The target here is Gsl2172 protein from Gloeobacterales, and the sequence used may be just one domain of it. All structures and outcomes described below were computed, and none was measured in a laboratory.

Target sequence: MLILNKASVDLCPIRRSRRSGIEVGLKFGDHLFYPCSNFAATEMREAIAFYRSCPGSSLIVSDEDGFQVWCNLPNLETVDAVGEKELSTVAA

The starting design is a minibinder of 87 residues.

Starting design: MSLVEKIYKAVYEVFKEYPDPDYVAQFMYVKRSGKNVKYKEHHVFNFIEFNEEPPIKRSLIKRLKRRIKKLLPNKLIVELTLTLLSQ

The predicted pose of the binder on its target:
Amino acid sequence: MLILNKASVDLCPIRRSRRSGIEVGLKFGDHLFYPCSNFAATEMREAIAFYRSCPGSSLIVSDEDGFQVWCNLPNLETVDAVGEKELSTVAA
Amino acid sequence: MSLVEKIYKAVYEVFKEYPDPDYVAQFMYVKRSGKNVKYKEHHVFNFIEFNEEPPIKRSLIKRLKRRIKKLLPNKLIVELTLTLLSQ
Repeated sequence: MLILNKASVDLCPIRRSRRSGIEVGLKFGDHLFYPCSNFAATEMREAIAFYRSCPGSSLIVSDEDGFQVWCNLPNLETVDAVGEKELSTVAA
Repeated sequence: MSLVEKIYKAVYEVFKEYPDPDYVAQFMYVKRSGKNVKYKEHHVFNFIEFNEEPPIKRSLIKRLKRRIKKLLPNKLIVELTLTLLSQ
């Protein structure tokens, strides 16, 4: 499996339902994801076990704080549109 | 499909052929190499700290390098860290 670096993924504002507040989401593969669970940097195996237990699509993302499992929900919506060229620009 | 998505799929396809031992790749970054003074430079991804017990199979490494190298445009380097989970 592949763990993504948070700096290499596209974050965007989302809402889980029409009446929910705005929160940070993740855009990957034309899908939207919300943060399901967080794990410490020492908890890689636990993060992977949680990821493998998810019934739907999910991603593991790493940063300086540890590992996050992001889950896909079909009813997630972006609040703002972000240009694809700007998000797909290769980091220096 | 973005470059990161293409890399994600390539790693997934290679790892399907190596179910035991259990491998995890961490995607560290994509960066440009050197100065952009030439338009035709080939990038080879730098692989890879191997912290393995037991060692990671060299055939896996070779297949990953081959698959990812085909995806990389000039001047890009991908760094992956490979780890074995199961013993």

In its modelled pose, the binder meets the target in three ways. Its first strand runs beside the target's first strand, where binder residues Y23, A25 and F27 share backbone hydrogen bonds with target residues M1, I3 and N5. Its first helix covers a greasy patch: Y8 touches L2, L4, F28 and L59 of the target, while V11 reaches L2 and F15 reaches M1. E5, on the same helix, sits against F28 and G29 and hydrogen-bonds to the backbone of G29. The third area is a helical part of the target. There V24 meets I48, Q26 meets M44, D22 forms a salt bridge with R52, and L85, on the binder's last strand, lies against R45 and I48.

## E5Y with A25N

The first variant changed two binder residues: E5 on helix 1 became tyrosine, and A25 on strand 1 became asparagine. The pair was predicted to be severely damaging, ranking far below the starting design, which stayed the current lead.

E5 had held the backbone of target G29, and A25 had paired backbone to backbone with M1 and I3. The variant's predicted pose was too uncertain to show what replaced those contacts. E5Y removes a charged, hydrogen-bonding group and A25N puts a bulkier polar side chain into the paired strand, so either could plausibly hurt. The test does not separate them.

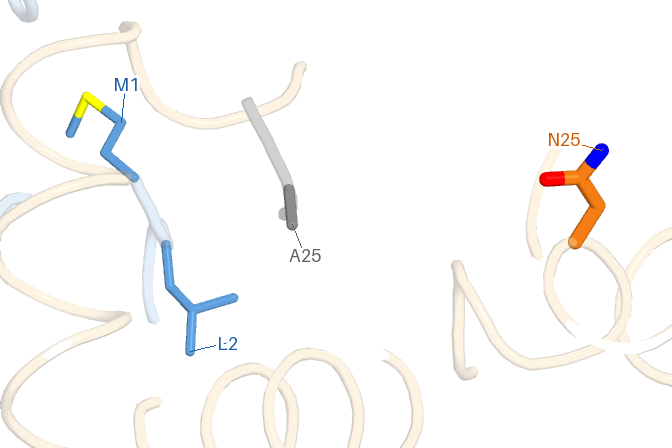
A25N, with the variant laid onto the starting design's pose, near target residues M1 and L2; the old side chain is gray, the new one orange and the target's residues blue. The close-ups each come from a single predicted structure, whose polar contacts are dashed; the discussion ignores those that don't recur across predictions.

## F27L with Y29P

Next, two strand 1 residues changed together: F27 to leucine and Y29 to proline. This variant ranked better than the starting design, so both substitutions were carried forward in a new lead.

F27 had touched target residues L2, L4 and S8, with backbone hydrogen bonds to I3 and N5. L27 kept L4 and the bond to I3. Y29 had no steady contact, whereas P29 rested against N5. Further away, E52 gained a salt bridge with R45 as L85 lost its backbone hydrogen bond to that residue. Leucine is smaller than phenylalanine but still greasy, which may suit this patch, though the credit belongs to the pair.

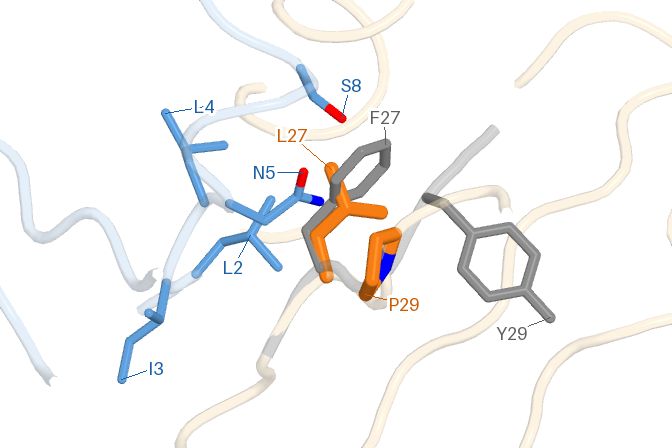
F27L and Y29P beside target residues L2, I3, L4, N5 and S8.

## M28N with S86N

Two asparagines came next, replacing M28 on strand 1 and S86 in the loop near the binder's end. Together they were predicted to be tolerated, with a ranking about level with the current lead, which did not change.

M28 had only a marginal contact with target residue N5, and N28 did no better. N86 gained a backbone hydrogen bond to R45, where S86 had no steady contact, but E52 lost its salt bridge with the same arginine. One contact with R45 may have made up for the other.

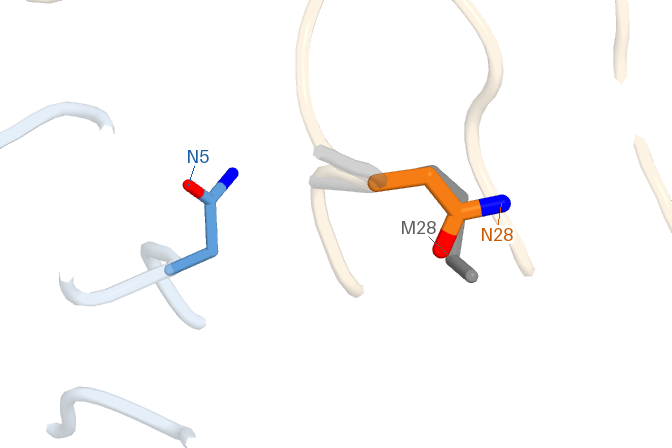
M28N near target residue N5.

## F45L

A single substitution followed on strand 2, with F45 becoming leucine. It was predicted to boost binding, and the variant became the current lead, now carrying F27L, Y29P and F45L.

F45 had no steady contact with the target, and L45 only grazed L2. The clearer gains were elsewhere: V4 now touched F28, E5 touched G29 and L85 touched M44. Since position 45 hardly meets the target itself, the smaller side chain may have helped indirectly, by letting the binder settle a little differently.

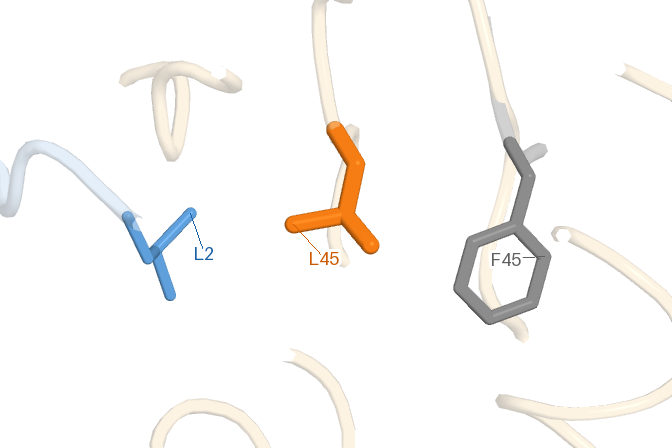
F45L near target residue L2, with the old binder laid onto the new pose.

## V37P

V37, in a loop, was replaced with proline. The substitution made no real difference to the predicted ranking, and the current lead was kept.

Neither valine nor proline had a steady contact with the target at this position. V4 lost its touch on F28, yet the ranking held. An even result is unsurprising for a residue away from the interface.

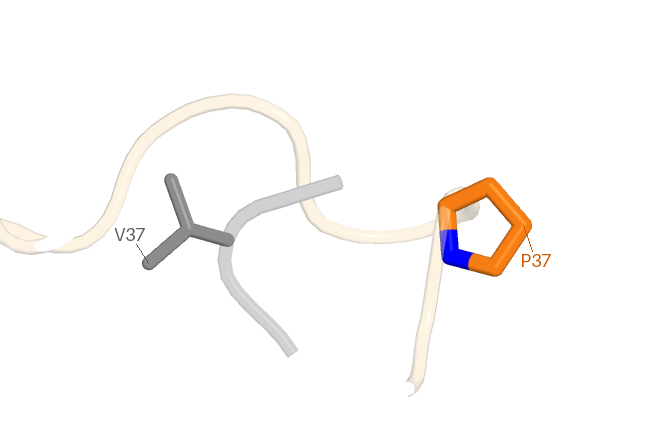
V37P, with the old binder laid onto the new pose; no target residue is close enough to be drawn.

## E52D with L85F

This variant paired E52D, in a loop, with L85F, on the last strand. It too came out about even with the current lead, so neither substitution was carried forward.

Both residues work around target R45. D52 kept the salt bridge that E52 had made, as might be expected when one acid replaces another. F85 still lay against M44 and R45, as L85 had, and kept its backbone hydrogen bond to R45.

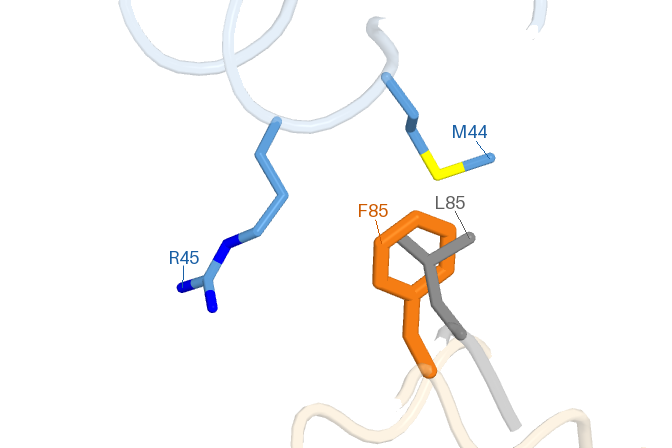
L85F beside target residues M44 and R45.

## L45M

Position 45 on strand 2 was revisited, this time with methionine in place of leucine. The variant ranked worse, and L45 stayed in the current lead.

L45 had only grazed L2, and M45 had no steady contact at all. V4 lost F28, I48 lost M44 and F50 lost R45, while L85 gained I48. Leucine and methionine are both greasy, so polarity does not account for the drop. The lost contacts go along with it, but they don't show how this residue caused them.

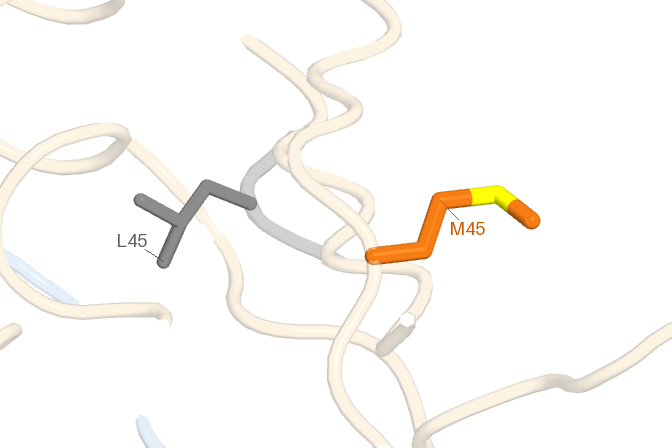
L45M, with the old binder laid onto the new pose; no target residue is close enough to be drawn.

## P29S with F50Q

Two greasy residues were exchanged for polar ones: P29 on strand 1 became serine, and F50 on strand 2 became glutamine. The combination was predicted to destabilize the complex strongly, and the current lead stood.

P29 had rested against target N5, and F50 against R45 and I48. The model gave no dependable placement for the variant, so its new contacts cannot be read. Glutamine lacks the broad aromatic face that F50 offered I48, which may have mattered, but the loss of the proline could have contributed as well.

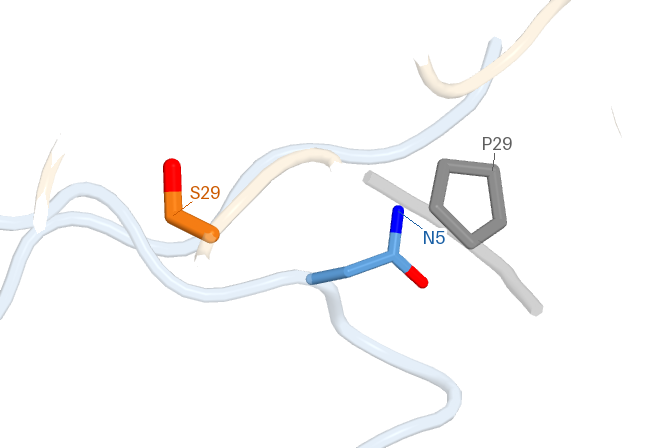
P29S near target residue N5, with the variant laid onto the earlier design's pose.

## F15Y

On helix 1, F15 became tyrosine, a change that adds a single hydroxyl. It was predicted to diminish binding, and F15 was retained.

Both side chains lay against target M1, so the direct contact survived. Other contacts shifted: V4 lost F28 and L85 lost its backbone hydrogen bond to R45, while F50 gained M44. The added polarity may be unwelcome beside a greasy methionine, although the contacts alone don't settle it.

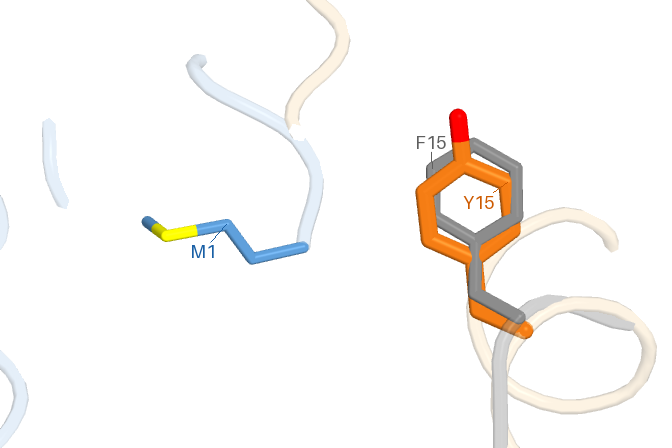
F15Y beside target residue M1.

## F15Y with D22A

The same tyrosine was tried again, now with D22 in the loop before strand 1 changed to alanine. This variant also ranked worse than the current lead, and neither substitution was kept.

Y15 made only a slight contact with M1. D22 had both touched target R52 and formed a salt bridge with it, whereas A22 had no steady contact. L85 again lost its backbone hydrogen bond to R45. Alanine has no charge to offer an arginine, so a penalty makes sense, but F15Y had ranked worse by itself and D22A's share remains unknown.

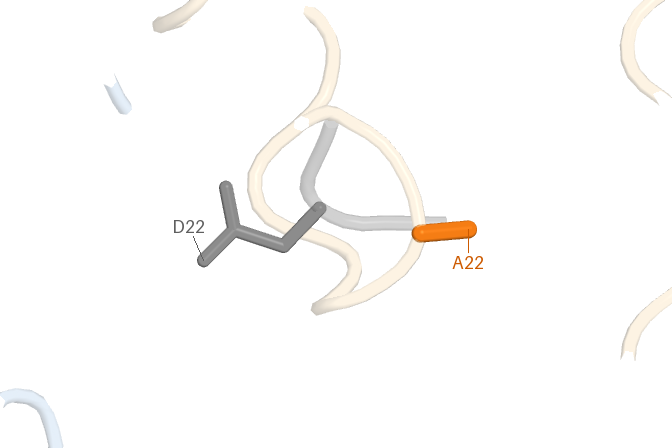
D22A, with the old binder laid onto the new pose; no target residue is close enough to be drawn.

## D20G with M28N

Here D20, in the loop after helix 1, became glycine, and M28 on strand 1 again became asparagine. The pair was predicted to be advantageous. Both substitutions were carried forward, joining F27L, Y29P and F45L in the current lead.

Position 20 had no steady contact before or after. M28 had none either, but N28 hydrogen-bonded to target N5, a fitting match of two polar side chains. L27 also gained a backbone hydrogen bond with N5, while F15 lost its contact with M1. M28N had made no difference alongside S86N on an earlier lead, so the gain cannot be assigned to it alone.

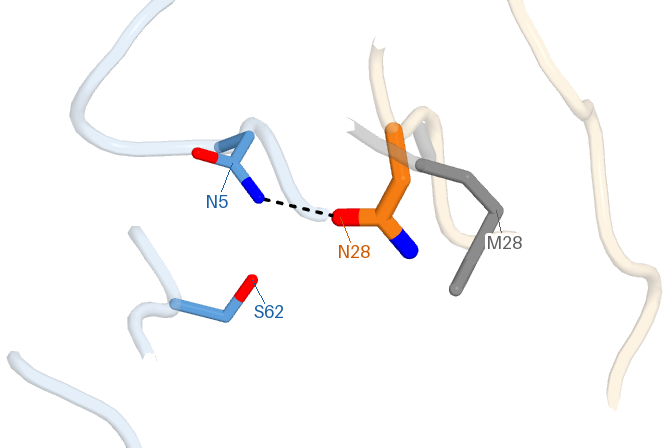
M28N near target residues N5 and S62.

## E52V

E52, the loop residue facing R45, was replaced with valine. The variant ranked worse, and the glutamate stayed.

E52 had formed a salt bridge with R45, and V52 had no steady contact. D22 lost its backbone hydrogen bond to R52 and L85 lost its contact with R45, though Q26 gained a hydrogen bond to S62. Valine has no charge with which to answer the arginine, the likeliest reason for the decline.

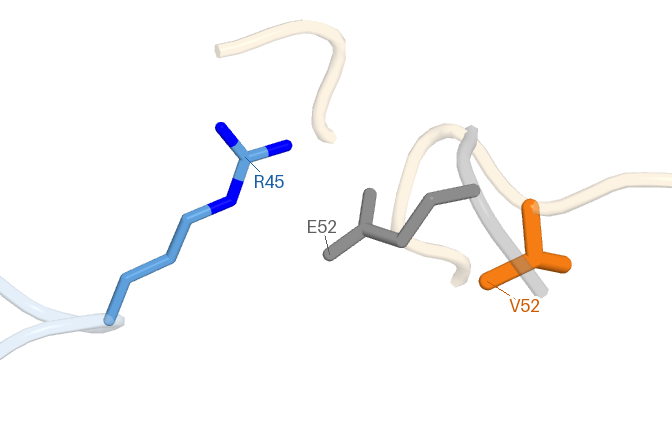
E52V near target residue R45.

## Q26L with N51W

Q26, in the middle of strand 1, became leucine, and N51, in the loop after strand 2, became tryptophan. The pair was predicted to be heavily damaging, and the current lead was unchanged.

Q26 had lain across I3 and M44. L26 kept I3 but turned to F67 in place of M44. N51 had brushed R45, and W51 had no steady contact. I48 lost M44, F50 lost R45 and D22 lost its backbone bond to R52, outweighing small gains by L27 and L85. Losing the contacts around M44 and R45 may explain the drop, but the two substitutions cannot be told apart here.

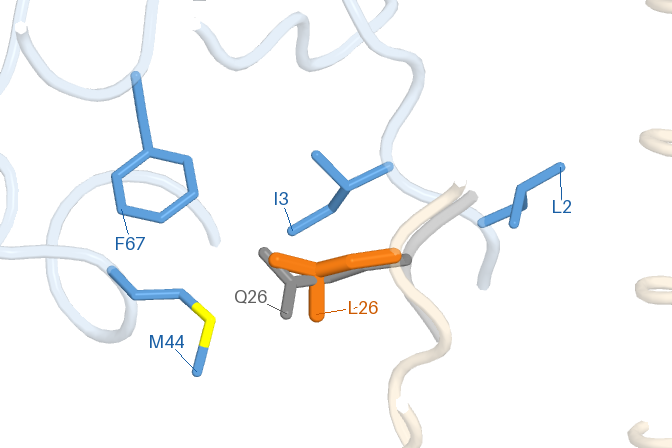
Q26L among target residues L2, I3, M44 and F67.

## Q26Y

Position 26 was then changed alone, from glutamine to tyrosine. Again the variant ranked far worse, and Q26 was kept.

Y26 actually touched more of the target: I3, S62 and F67, with a hydrogen bond to S62. What it gave up was M44, and D22 lost its backbone hydrogen bond to R52. Tyrosine is much bulkier than glutamine, and probably too large to keep the original fit against the target's helix.

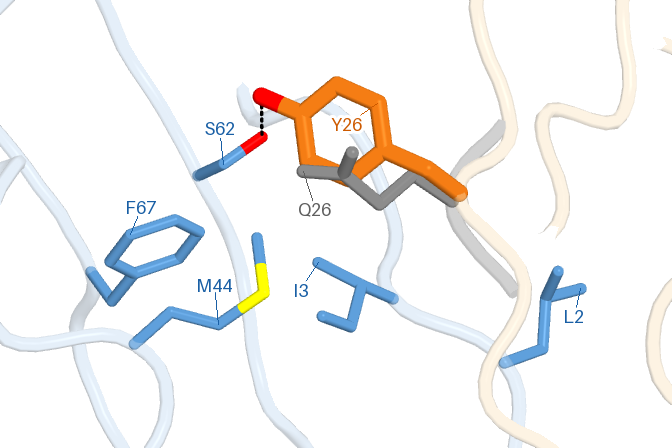
Q26Y among target residues L2, I3, M44, S62 and F67.

## N28S

N28, on strand 1, became serine, another small polar residue. The result was a near tie, and the current lead kept its asparagine.

N28 had hydrogen-bonded to target N5, while S28 made only slight contact with it. That the ranking held suggests this hydrogen bond adds little by itself.

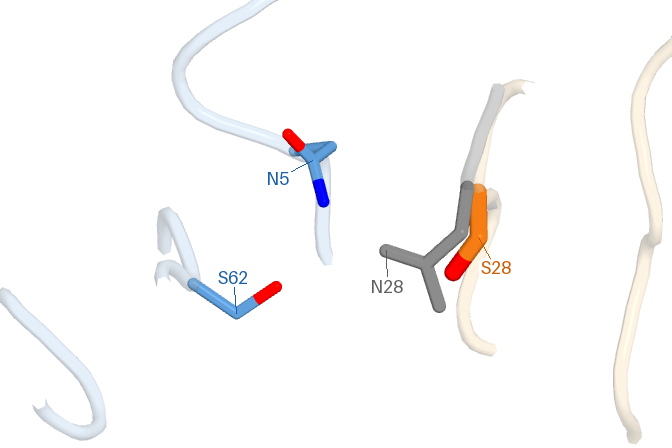
N28S near target residues N5 and S62.

## Q26I with F50D

The last variant combined Q26I on strand 1 with F50D on strand 2. It was predicted to be strongly destabilizing, and the current lead remained in place.

Q26 had met I3 and M44, and F50 had met R45 and I48. No reliable pose emerged to show what followed. F50D puts a charge where an aromatic ring had faced I48, a likely poor match, but replacing Q26 had also ranked far worse in the previous test of that position.

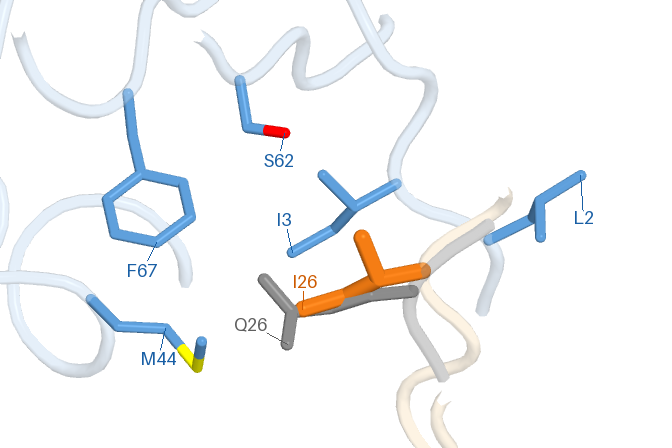
Q26I among target residues L2, I3, M44, S62 and F67.

## The final design

The best design overall is therefore the one that carries D20G, F27L, M28N, Y29P and F45L. It ranked far better than the starting design, and its interface is predicted with confidence.

Final design: MSLVEKIYKAVYEVFKEYPGPDYVAQLNPVKRSGKNVKYKEHHVLNFIEFNEEPPIKRSLIKRLKRRIKKLLPNKLIVELTLTLLSQ

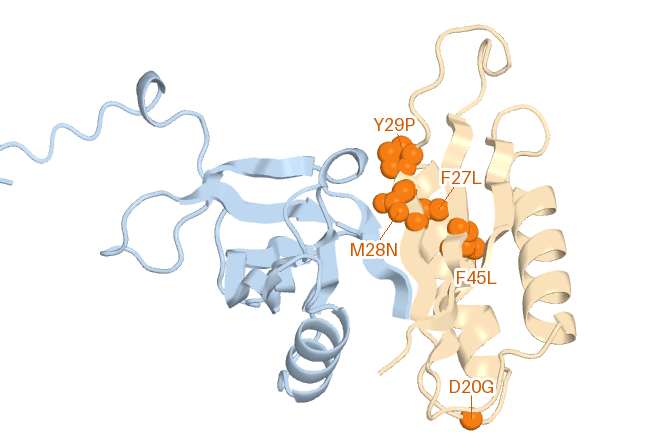
The whole final complex, with the target pale blue, the binder pale orange and the side chains that differ from the start shown as orange spheres.

## What this target wants from a binder

The predictions favor a strand that pairs with target residues M1 to N5, flanked by greasy contacts and a few well-placed charges. On that strand, Q26 is the most sensitive position tested. Tyrosine alone ranked far worse, as did leucine and isoleucine in pairs, so glutamine looks worth keeping against I3 and M44. A25 is best left small, though its only test included E5Y. Leucine at 27 and proline at 29 arrived together in a better variant. Position 28 is forgiving, with asparagine and serine nearly equal.

Behind the strand, the predictions favor leucine at 45 over both phenylalanine and methionine, despite its slight contact with the target. On helix 1, Y8 and V11 cover the greasy patch and were never varied, while F15 is preferred to tyrosine.

Around the target's helix, R45 and R52 call for acids. Replacing E52 with valine ranked worse, while aspartate was tolerated alongside L85F. D22 serves R52, though its removal was tested only with F15Y. F50 offers an aromatic face to R45 and I48, and both variants with a polar or charged residue there ranked far worse, each with a second substitution that may share the blame.

The things to avoid are bulk or purely greasy side chains at 26, loss of the acid at 52 and, more tentatively, polar replacements at 50.